Engineer: The target is a tetratricopeptide repeat protein from Paramecium.

Target sequence: MIGKYNDAIIWADKALTRNSKHVNLLYSKADSLKMLGNYNDAIMWADKALMIDQKHVNSLFTKGDSLRMLRQYHEALKLLEQALNFDPNNVFSLYTKGACLQQLSNYSEAIVYYNKAILINPNFQLSKYQKTECEKQLNKKWWWQK

Starting minibinder: MTLDERLDEEIREAAGDPKKAAVLNYRLQYKIYSLSEVVRDLGDEDPEEAERFKERLEAYQRAMEKYVEAEREQQ

Here is the predicted structure of the unmutated complex.
């Protein structure tokens, strides 16, 4: 049985036999595993890439997003902050940091990161959608307090 | 089912559903970005694998064009 992401894993594995330490191929395998929902395996392969290049933004992001999907939000934030340290304008890391903060009910700070993503890419519809959801939650909190 | 066919189905399923459309928009943008990085890095070093990743990239690029057109038809 081969899902839509299994072909990419097969292709990455073939290329890795020729160059087992190719950072972007290790990252690509990690990303495909993440898309299949295999988050623990995705983290393992992202770590293999990070052993070779500790500053590899896409691998830091993939590990962080996989941790978020495992509901390990504080751990995810550490990886996403590292990714943003090396690439402050990475809209995917900005969005995903906002998503972690939103799940921690830190709606005001989540909106800050969603706004940063929208500023860099005005067509980033998911950040706009989730910003609106955070605003709804802040309105409910306001009503409860007064 | 080919990747193009799956993406076409996702575009149809997202029609009229703002959350599904936003999630699809994110996924298309991310895959175009991430596959572009892999294709660029492989370049001349491994042209056979670069071509395979490029074919996948082009499917996502075609889907993004269809997604944008579908969004315009909603206006």
């Amino acid at each position: 049985m081969i899902g839509k992401y299994n072909d990419a894993i097969i292709w990455a594995d073939k290329a890795l036999t020729r160059n087992s330490k190719h950072v972007n191929l290790l990252y690509s395998k990690a990303d495909s595993l993440k898309m299949l929902g295999n988050y623990n395996d995705a983290i393992m392969w992202a770590d293999k890439a990070l052993m070779i290049d500790q500053k590899h933004v896409n691998s830091l992001f993939t590990k962080g997003d996989s941790l978020r999907m495992l509901r390990q939000y504080h751990e995810a934030l550490k990886l996403l902050e590292q990714a943003l340290n090396f690439d402050p304008n990475n809209v995917f890391s900005l969005y995903t940091k906002g998503a972690c903060l939103q799940q921690l009910s830190n709606y005001s700070e989540a909106i800050v990161y969603y706004n940063k993503a929208i500023l860099i890419n005005p067509n980033f519809q998911l950040s706009k959608y989730q910003k609106t959801e955070c605003e709804k939650q802040l309105n409910k909190k306001w009503w409860w307090q007064k | 089912m080919t990747l193009d066919e799956r993406l076409d189905e996702e575009i149809r399923e997202a029609a009229g559903d703002p959350k599904k459309a936003a999630v699809l928009n994110y996924r298309l943008q991310y895959k175009i970005y991430s596959l572009s990085e892999v294709v660029r890095d492989l370049g001349d070093e491994d042209p056979e694998e670069a071509e395979r990743f490029k074919e996948r990239l082009e499917a996502y690029q075609r889907a993004m064009e269809k997604y944008v057109e579908a969004e315009r038809e909603q206006q």

Analyst: All structures and outcomes here are computed predictions, not measurements.

Engineer: What does R6Q+E10M do in the binder's first helix?

Analyst: It scores level with the starting design, which stays the running best. Gln6 rests against target Lys4 as arginine did. Met10 gives up a salt bridge to that lysine and touches target Met1 instead.

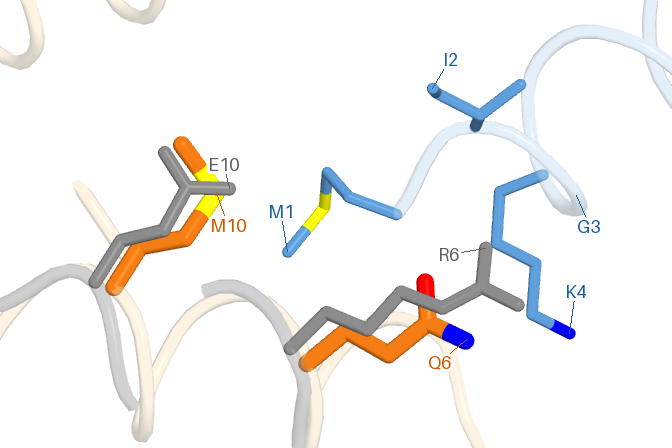
R6Q+E10M near target Met1 to Lys4, with old side chains gray, new ones orange and target residues blue. In every panel, a dashed line is a polar contact in that particular model; a bond that most other predictions lack is treated as absent in the text.

Engineer: And Y60G, in the third helix?

Analyst: Predicted binding is about the same. Binder Tyr60 only grazes target Tyr5, so there may be little to lose with glycine. Elsewhere, binder Ser34 gains hydrogen bonds to target Tyr27 and Asp31, while binder Gln29 leaves target Phe92 and binder Lys31 loses its salt bridge.

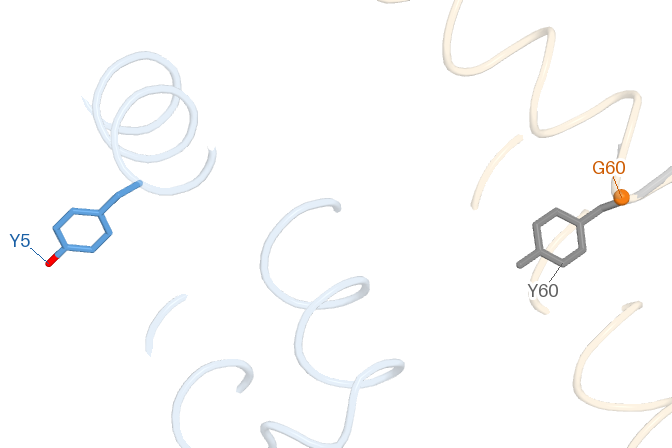
Y60G beside target Tyr5.

Engineer: How does N25Q fare in the second helix?

Analyst: It comes out ahead and becomes the running best. Like asparagine, Gln25 lies against target Gln125 and hydrogen-bonds to its backbone, but it also reaches the backbone of target Asn123. The extra methylene plausibly gives the amide that reach. Binder Gln29 loses its own bond to Asn123, however, so the contacts only partly explain the gain.

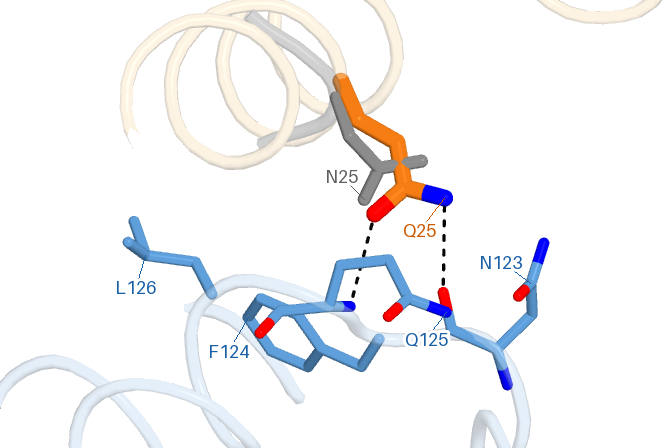
N25Q with target Asn123 to Leu126.

Engineer: What about Y33L+L42P, further along that helix?

Analyst: That is a large predicted loss. Leu33 still touches target Phe92 but loses tyrosine's hydrogen bond and packing with target Asn58. Pro42 abandons target Leu25, and neighboring binder Asp41 trades its bond to target Asn24 for a salt bridge with target Lys21. Proline lacks the backbone NH a helix uses and may distort this one, but neither swap can be blamed alone.

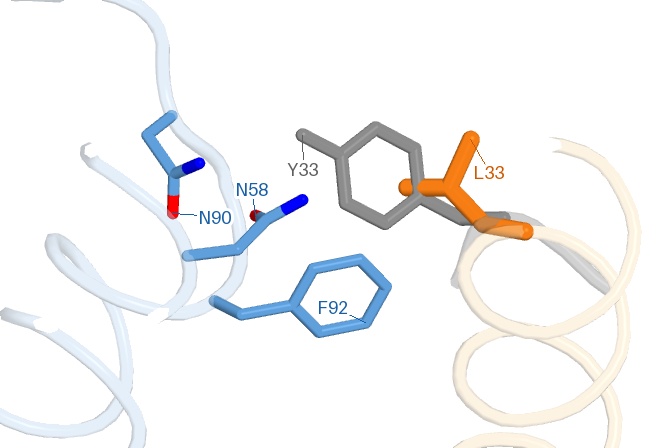
Y33L among target Asn58, Asn90 and Phe92.

Engineer: What happens with R52I+K66R in the third helix?

Analyst: The prediction hardly moves. Ile52 loses arginine's faint contact with target Trp11, and binder position 66 stays clear of the target with either side chain.

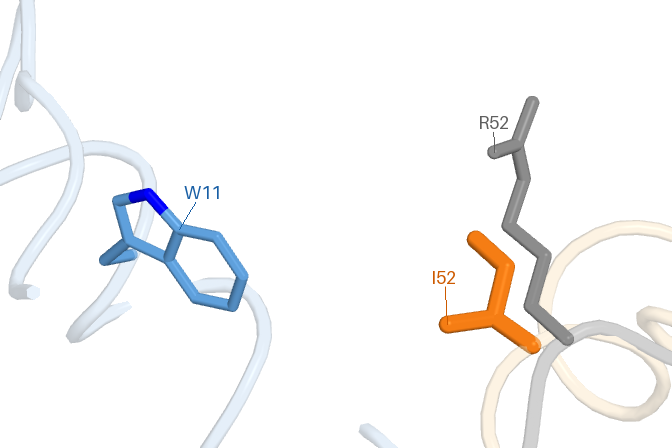
R52I near target Trp11.

Engineer: And Q25T+E45Q, both in the second helix?

Analyst: This mutant scores below the running best. Thr25 loses the hydrogen bonds to the backbone of target Asn123 and Gln125, perhaps because it is short and branched. Gln45 loses glutamate's bonds to target Asn19 and His22, and only brushes the histidine. Either swap, or both, could be responsible.

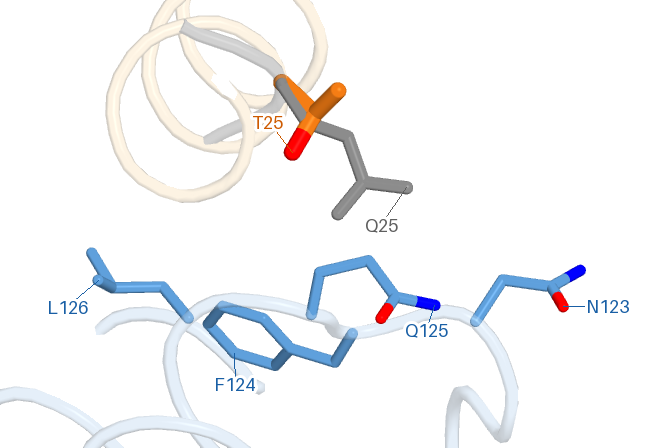
Q25T alongside target Asn123 to Leu126.

Engineer: What does R52L do by itself?

Analyst: It ties with the running best in the prediction. Leucine settles against target Trp11, which arginine only skims. A nonpolar side chain suits the indole ring, but this contact seems to add little.

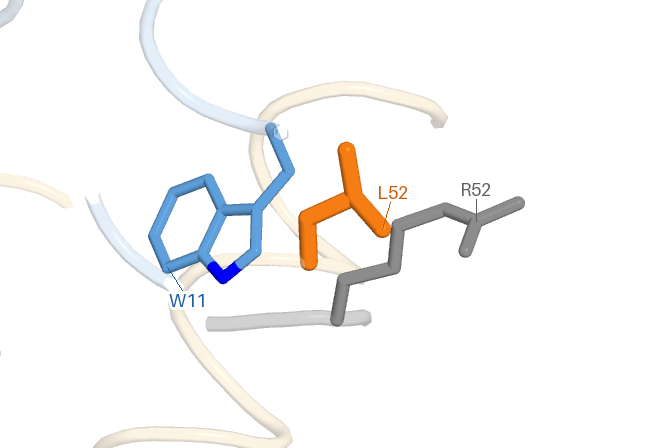
R52L next to target Trp11.

Engineer: How about E37S+D46F, in the second helix and the loop after it?

Analyst: Predicted binding is stronger, and both swaps join N25Q in the running best. Phe46 replaces a salt bridge to target Arg18 with packing against target Ala15, Arg18, Asn19 and Leu25. Ser37 loses glutamate's hydrogen bond to target Asn58. Binder Ser34 switches from packing to hydrogen bonding with target Tyr27, and binder Val38 and Arg56 meet target Ser28 and Ala8, respectively. Burying nonpolar surface under the new ring is a plausible cause, though neither swap appears alone.

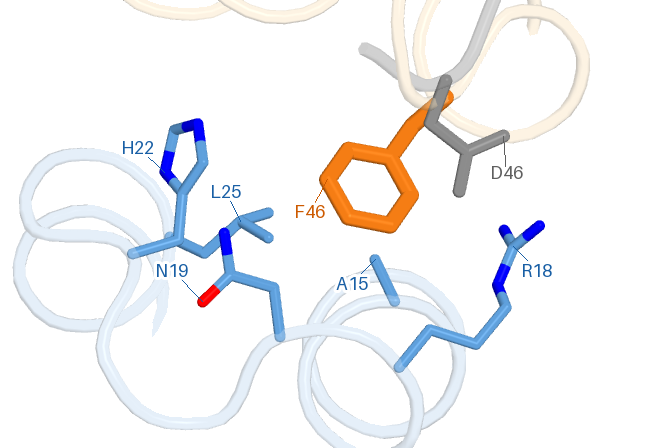
D46F with target Ala15, Arg18, Asn19, His22 and Leu25.

Engineer: What comes of P18E+R52Y, in the second and third helices?

Analyst: There is no clear predicted change. Glu18 reaches target Tyr129, where proline has no lasting contact. Tyr52 keeps target Trp11, spreads onto target Asp7 and Ala8, and bonds to the Ala8 backbone. Losses may offset this: binder Lys31, Glu45 and Arg56 let go of target Met35, Asn19 and Ala8, respectively.

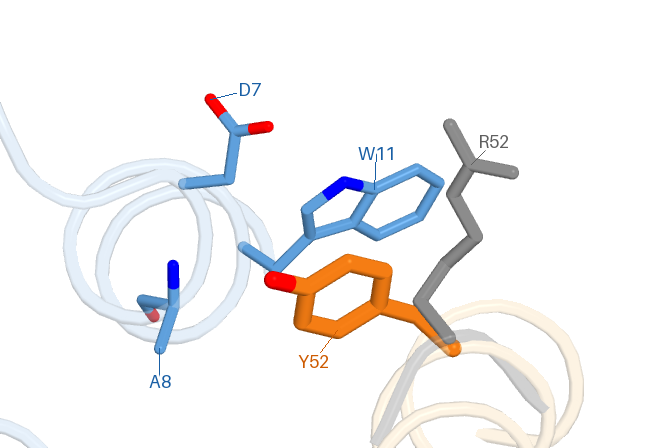
R52Y by target Asp7, Ala8 and Trp11.

Engineer: And Q25N+D41S, in the second helix?

Analyst: It scores about the same as the running best. Asn25 loses the backbone bond to target Asn123, but binder Gln29 takes it back. Ser41 stays against target Asn24 and has a backbone hydrogen bond with target His22, replacing aspartate's bonds to both. Binder Ser37 and Tyr67 gain bonds to target Asn58 and Gln125. These may compensate, so glutamine's earlier advantage appears to depend on its surroundings.

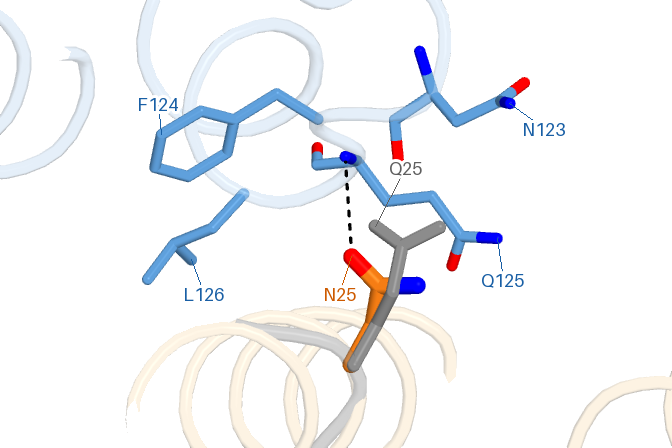
Q25N facing target Asn123 to Leu126.

Engineer: What if Y33F removes that tyrosine's hydroxyl?

Analyst: Predicted binding holds steady. The hydrogen bonds to target Asn58 and Asn90 disappear, while the ring still lies against target Asn58 and Phe92. The hydroxyl looks dispensable. The ring may matter more, but the leucine mutant cannot prove that, because it also carries L42P.

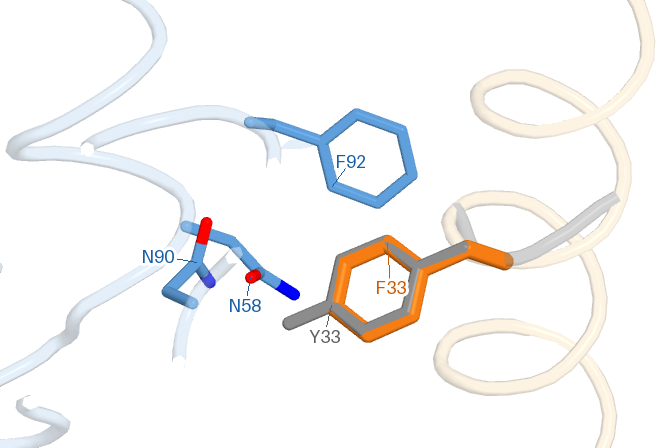
Y33F with target Asn58, Asn90 and Phe92.

Engineer: How does K31S+D41R do, in the same helix?

Analyst: It is expected neither to help nor to hurt. Ser31 loses the salt bridge to target Asp31 and most contact with target Met35. Arg41 touches target Asn24 without aspartate's hydrogen bonds, while binder Ser37 gains one to target Asn58. Neither original charge seems essential.

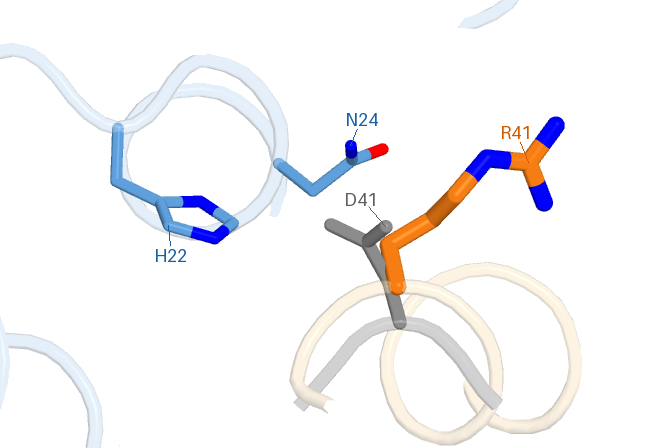
D41R near target His22 and Asn24.

Engineer: And K31Q alone?

Analyst: Again the prediction is level. Glutamine keeps lysine's packing against target Met35 but cannot form its salt bridge to target Asp31, which suggests that this charge pair contributes little overall.

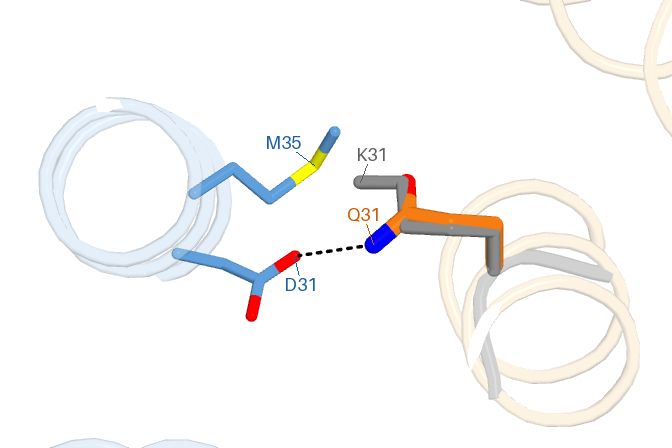
K31Q beside target Asp31 and Met35.

Engineer: What about E10Q+E45N, in the first and second helices?

Analyst: The mutant scores on a par with the running best. Binder position 10 has no stable partner before or after. Asn45 loses the hydrogen bond to target Asn19, and binder Phe46 also slips off that residue. This tolerance hints that threonine drives the Q25T+E45Q loss, though both the background and the replacement at 45 differ.

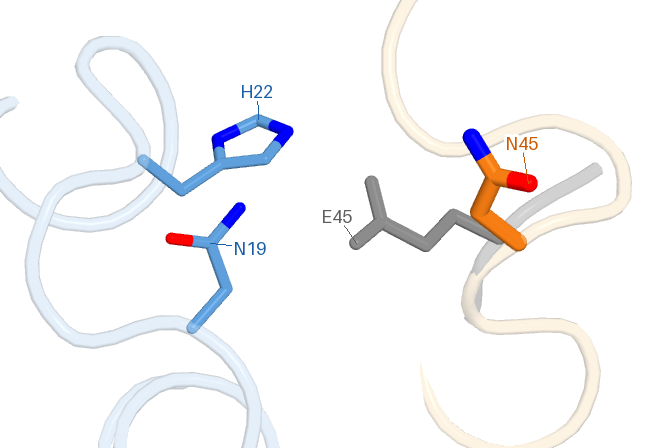
E45N with target Asn19 and His22.

Engineer: What does Q29M do, midway along the second helix?

Analyst: It brings no predicted gain or loss. Methionine keeps glutamine's contact with target Phe92 and adds target Phe124. Its flexible, nonpolar chain suits these rings, so the contacts do not explain the lack of benefit.

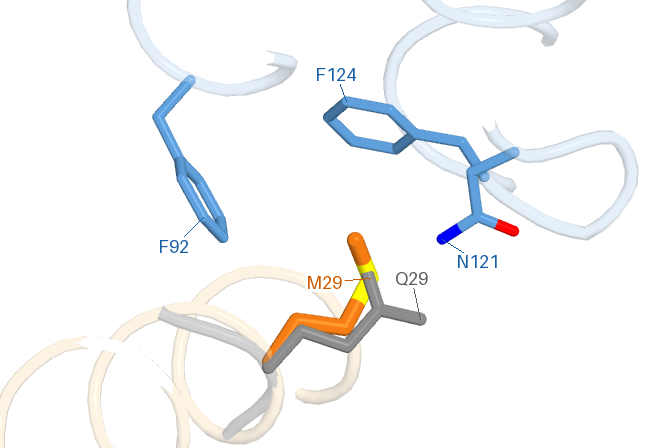
Q29M among target Phe92, Asn121 and Phe124.

Engineer: And A22F+E49I, in the second and third helices?

Analyst: They come out even with the running best in the prediction. Phe22 keeps alanine's contacts with target Gln125 and Leu126 and extends to target Tyr129. Ile49 stays on target Trp11 and Ala15 but forfeits the salt bridge to target Arg18. The swaps could each be neutral, or they could cancel.

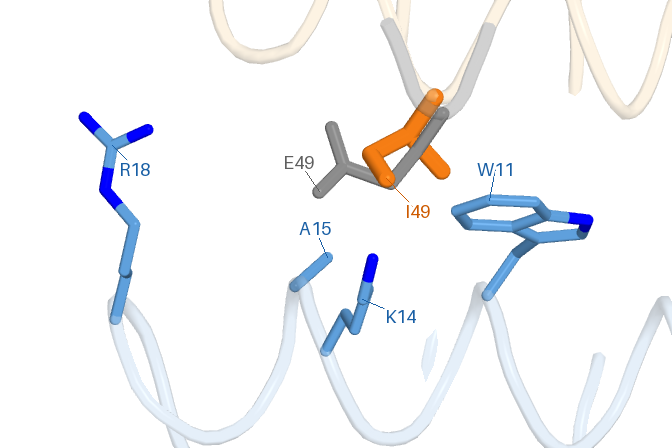
E49I near target Trp11, Lys14, Ala15 and Arg18.

Engineer: How does D41S fare on its own?

Analyst: Predicted binding is essentially unchanged. Aspartate's bonds to target His22 and Asn24 again give way to a backbone bond with His22, and binder Ser37 bonds to target Asn58. This suggests that Q25N is also close to neutral in the earlier pair.

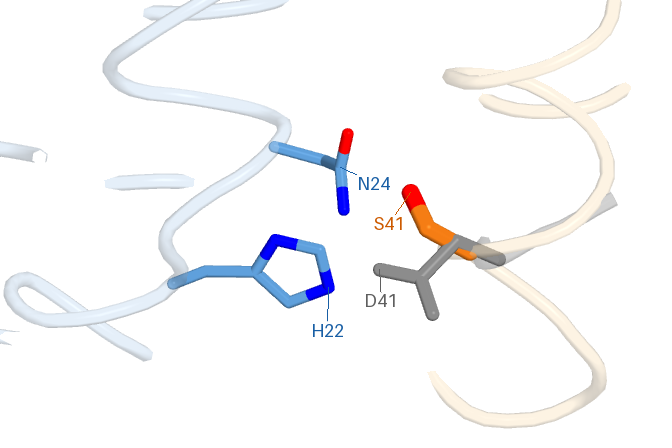
D41S beside target His22 and Asn24.

Engineer: And R6Q on its own?

Analyst: It scores much like the running best. Binder Arg6 only skims target Ile2, Gly3 and Lys4, and glutamine settles on Lys4. This part of the first helix seems peripheral.

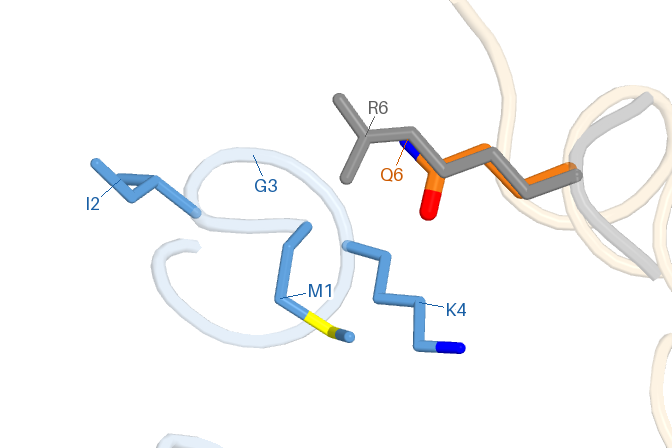
R6Q with target Met1 to Lys4.

Engineer: What about K19F+R52Q, in the second and third helices?

Analyst: The prediction shows no real difference. Phe19 keeps lysine's contact with target Tyr129 and adds target Leu126, while Gln52 rests on target Trp11 as arginine did.

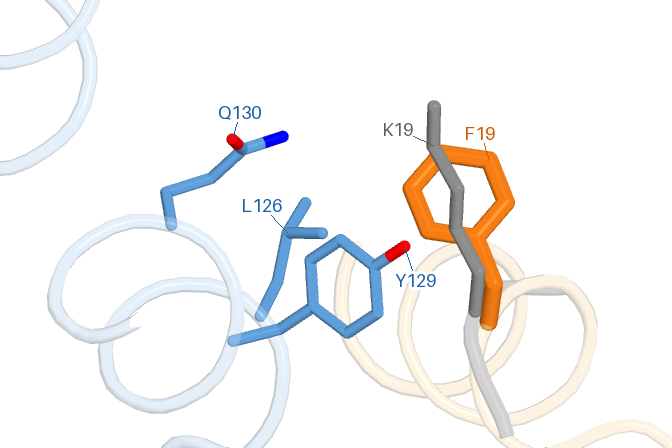
K19F near target Leu126, Tyr129 and Gln130.

Engineer: Which design is best overall?

Analyst: The one carrying N25Q+E37S+D46F, whose predicted binding is far stronger than the starting design's, with a confidently modelled interface.

Final sequence: MTLDERLDEEIREAAGDPKKAAVLQYRLQYKIYSLSSVVRDLGDEFPEEAERFKERLEAYQRAMEKYVEAEREQQ

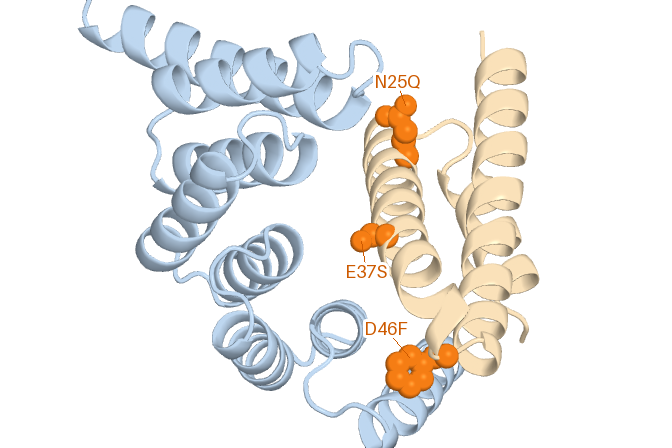
The whole final complex, with the target pale blue, the binder pale orange and the side chains changed by N25Q+E37S+D46F as orange spheres.

Engineer: What does this target want from a binder?

Analyst: The predictions favor a second helix that lays aromatic rings around target Phe92. Binder Tyr26, Tyr30 and Tyr33 all meet it, and Tyr30 also hydrogen-bonds to target Tyr27 and Asp31. Phenylalanine serves equally at 33, while the case for 26 and 30 rests on contacts alone.

On one side, they favor an amide at binder position 25 that reaches the target backbone around Asn123 and Gln125. Glutamine leads at first, though asparagine keeps pace in a later background. On the other, they favor phenylalanine at binder position 46, covering the target patch around Ala15 and Leu25, together with serine at 37.

Binder positions 6, 10, 31, 41 and 52 tolerate the replacements tried, and extra nonpolar contact at 19, 22, 29 or 52 brings no evident predicted gain. The combinations to avoid are Q25T+E45Q and, above all, Y33L+L42P. The cautious reading is to keep an amide at 25, a ring at 33 and a helix-friendly leucine at 42.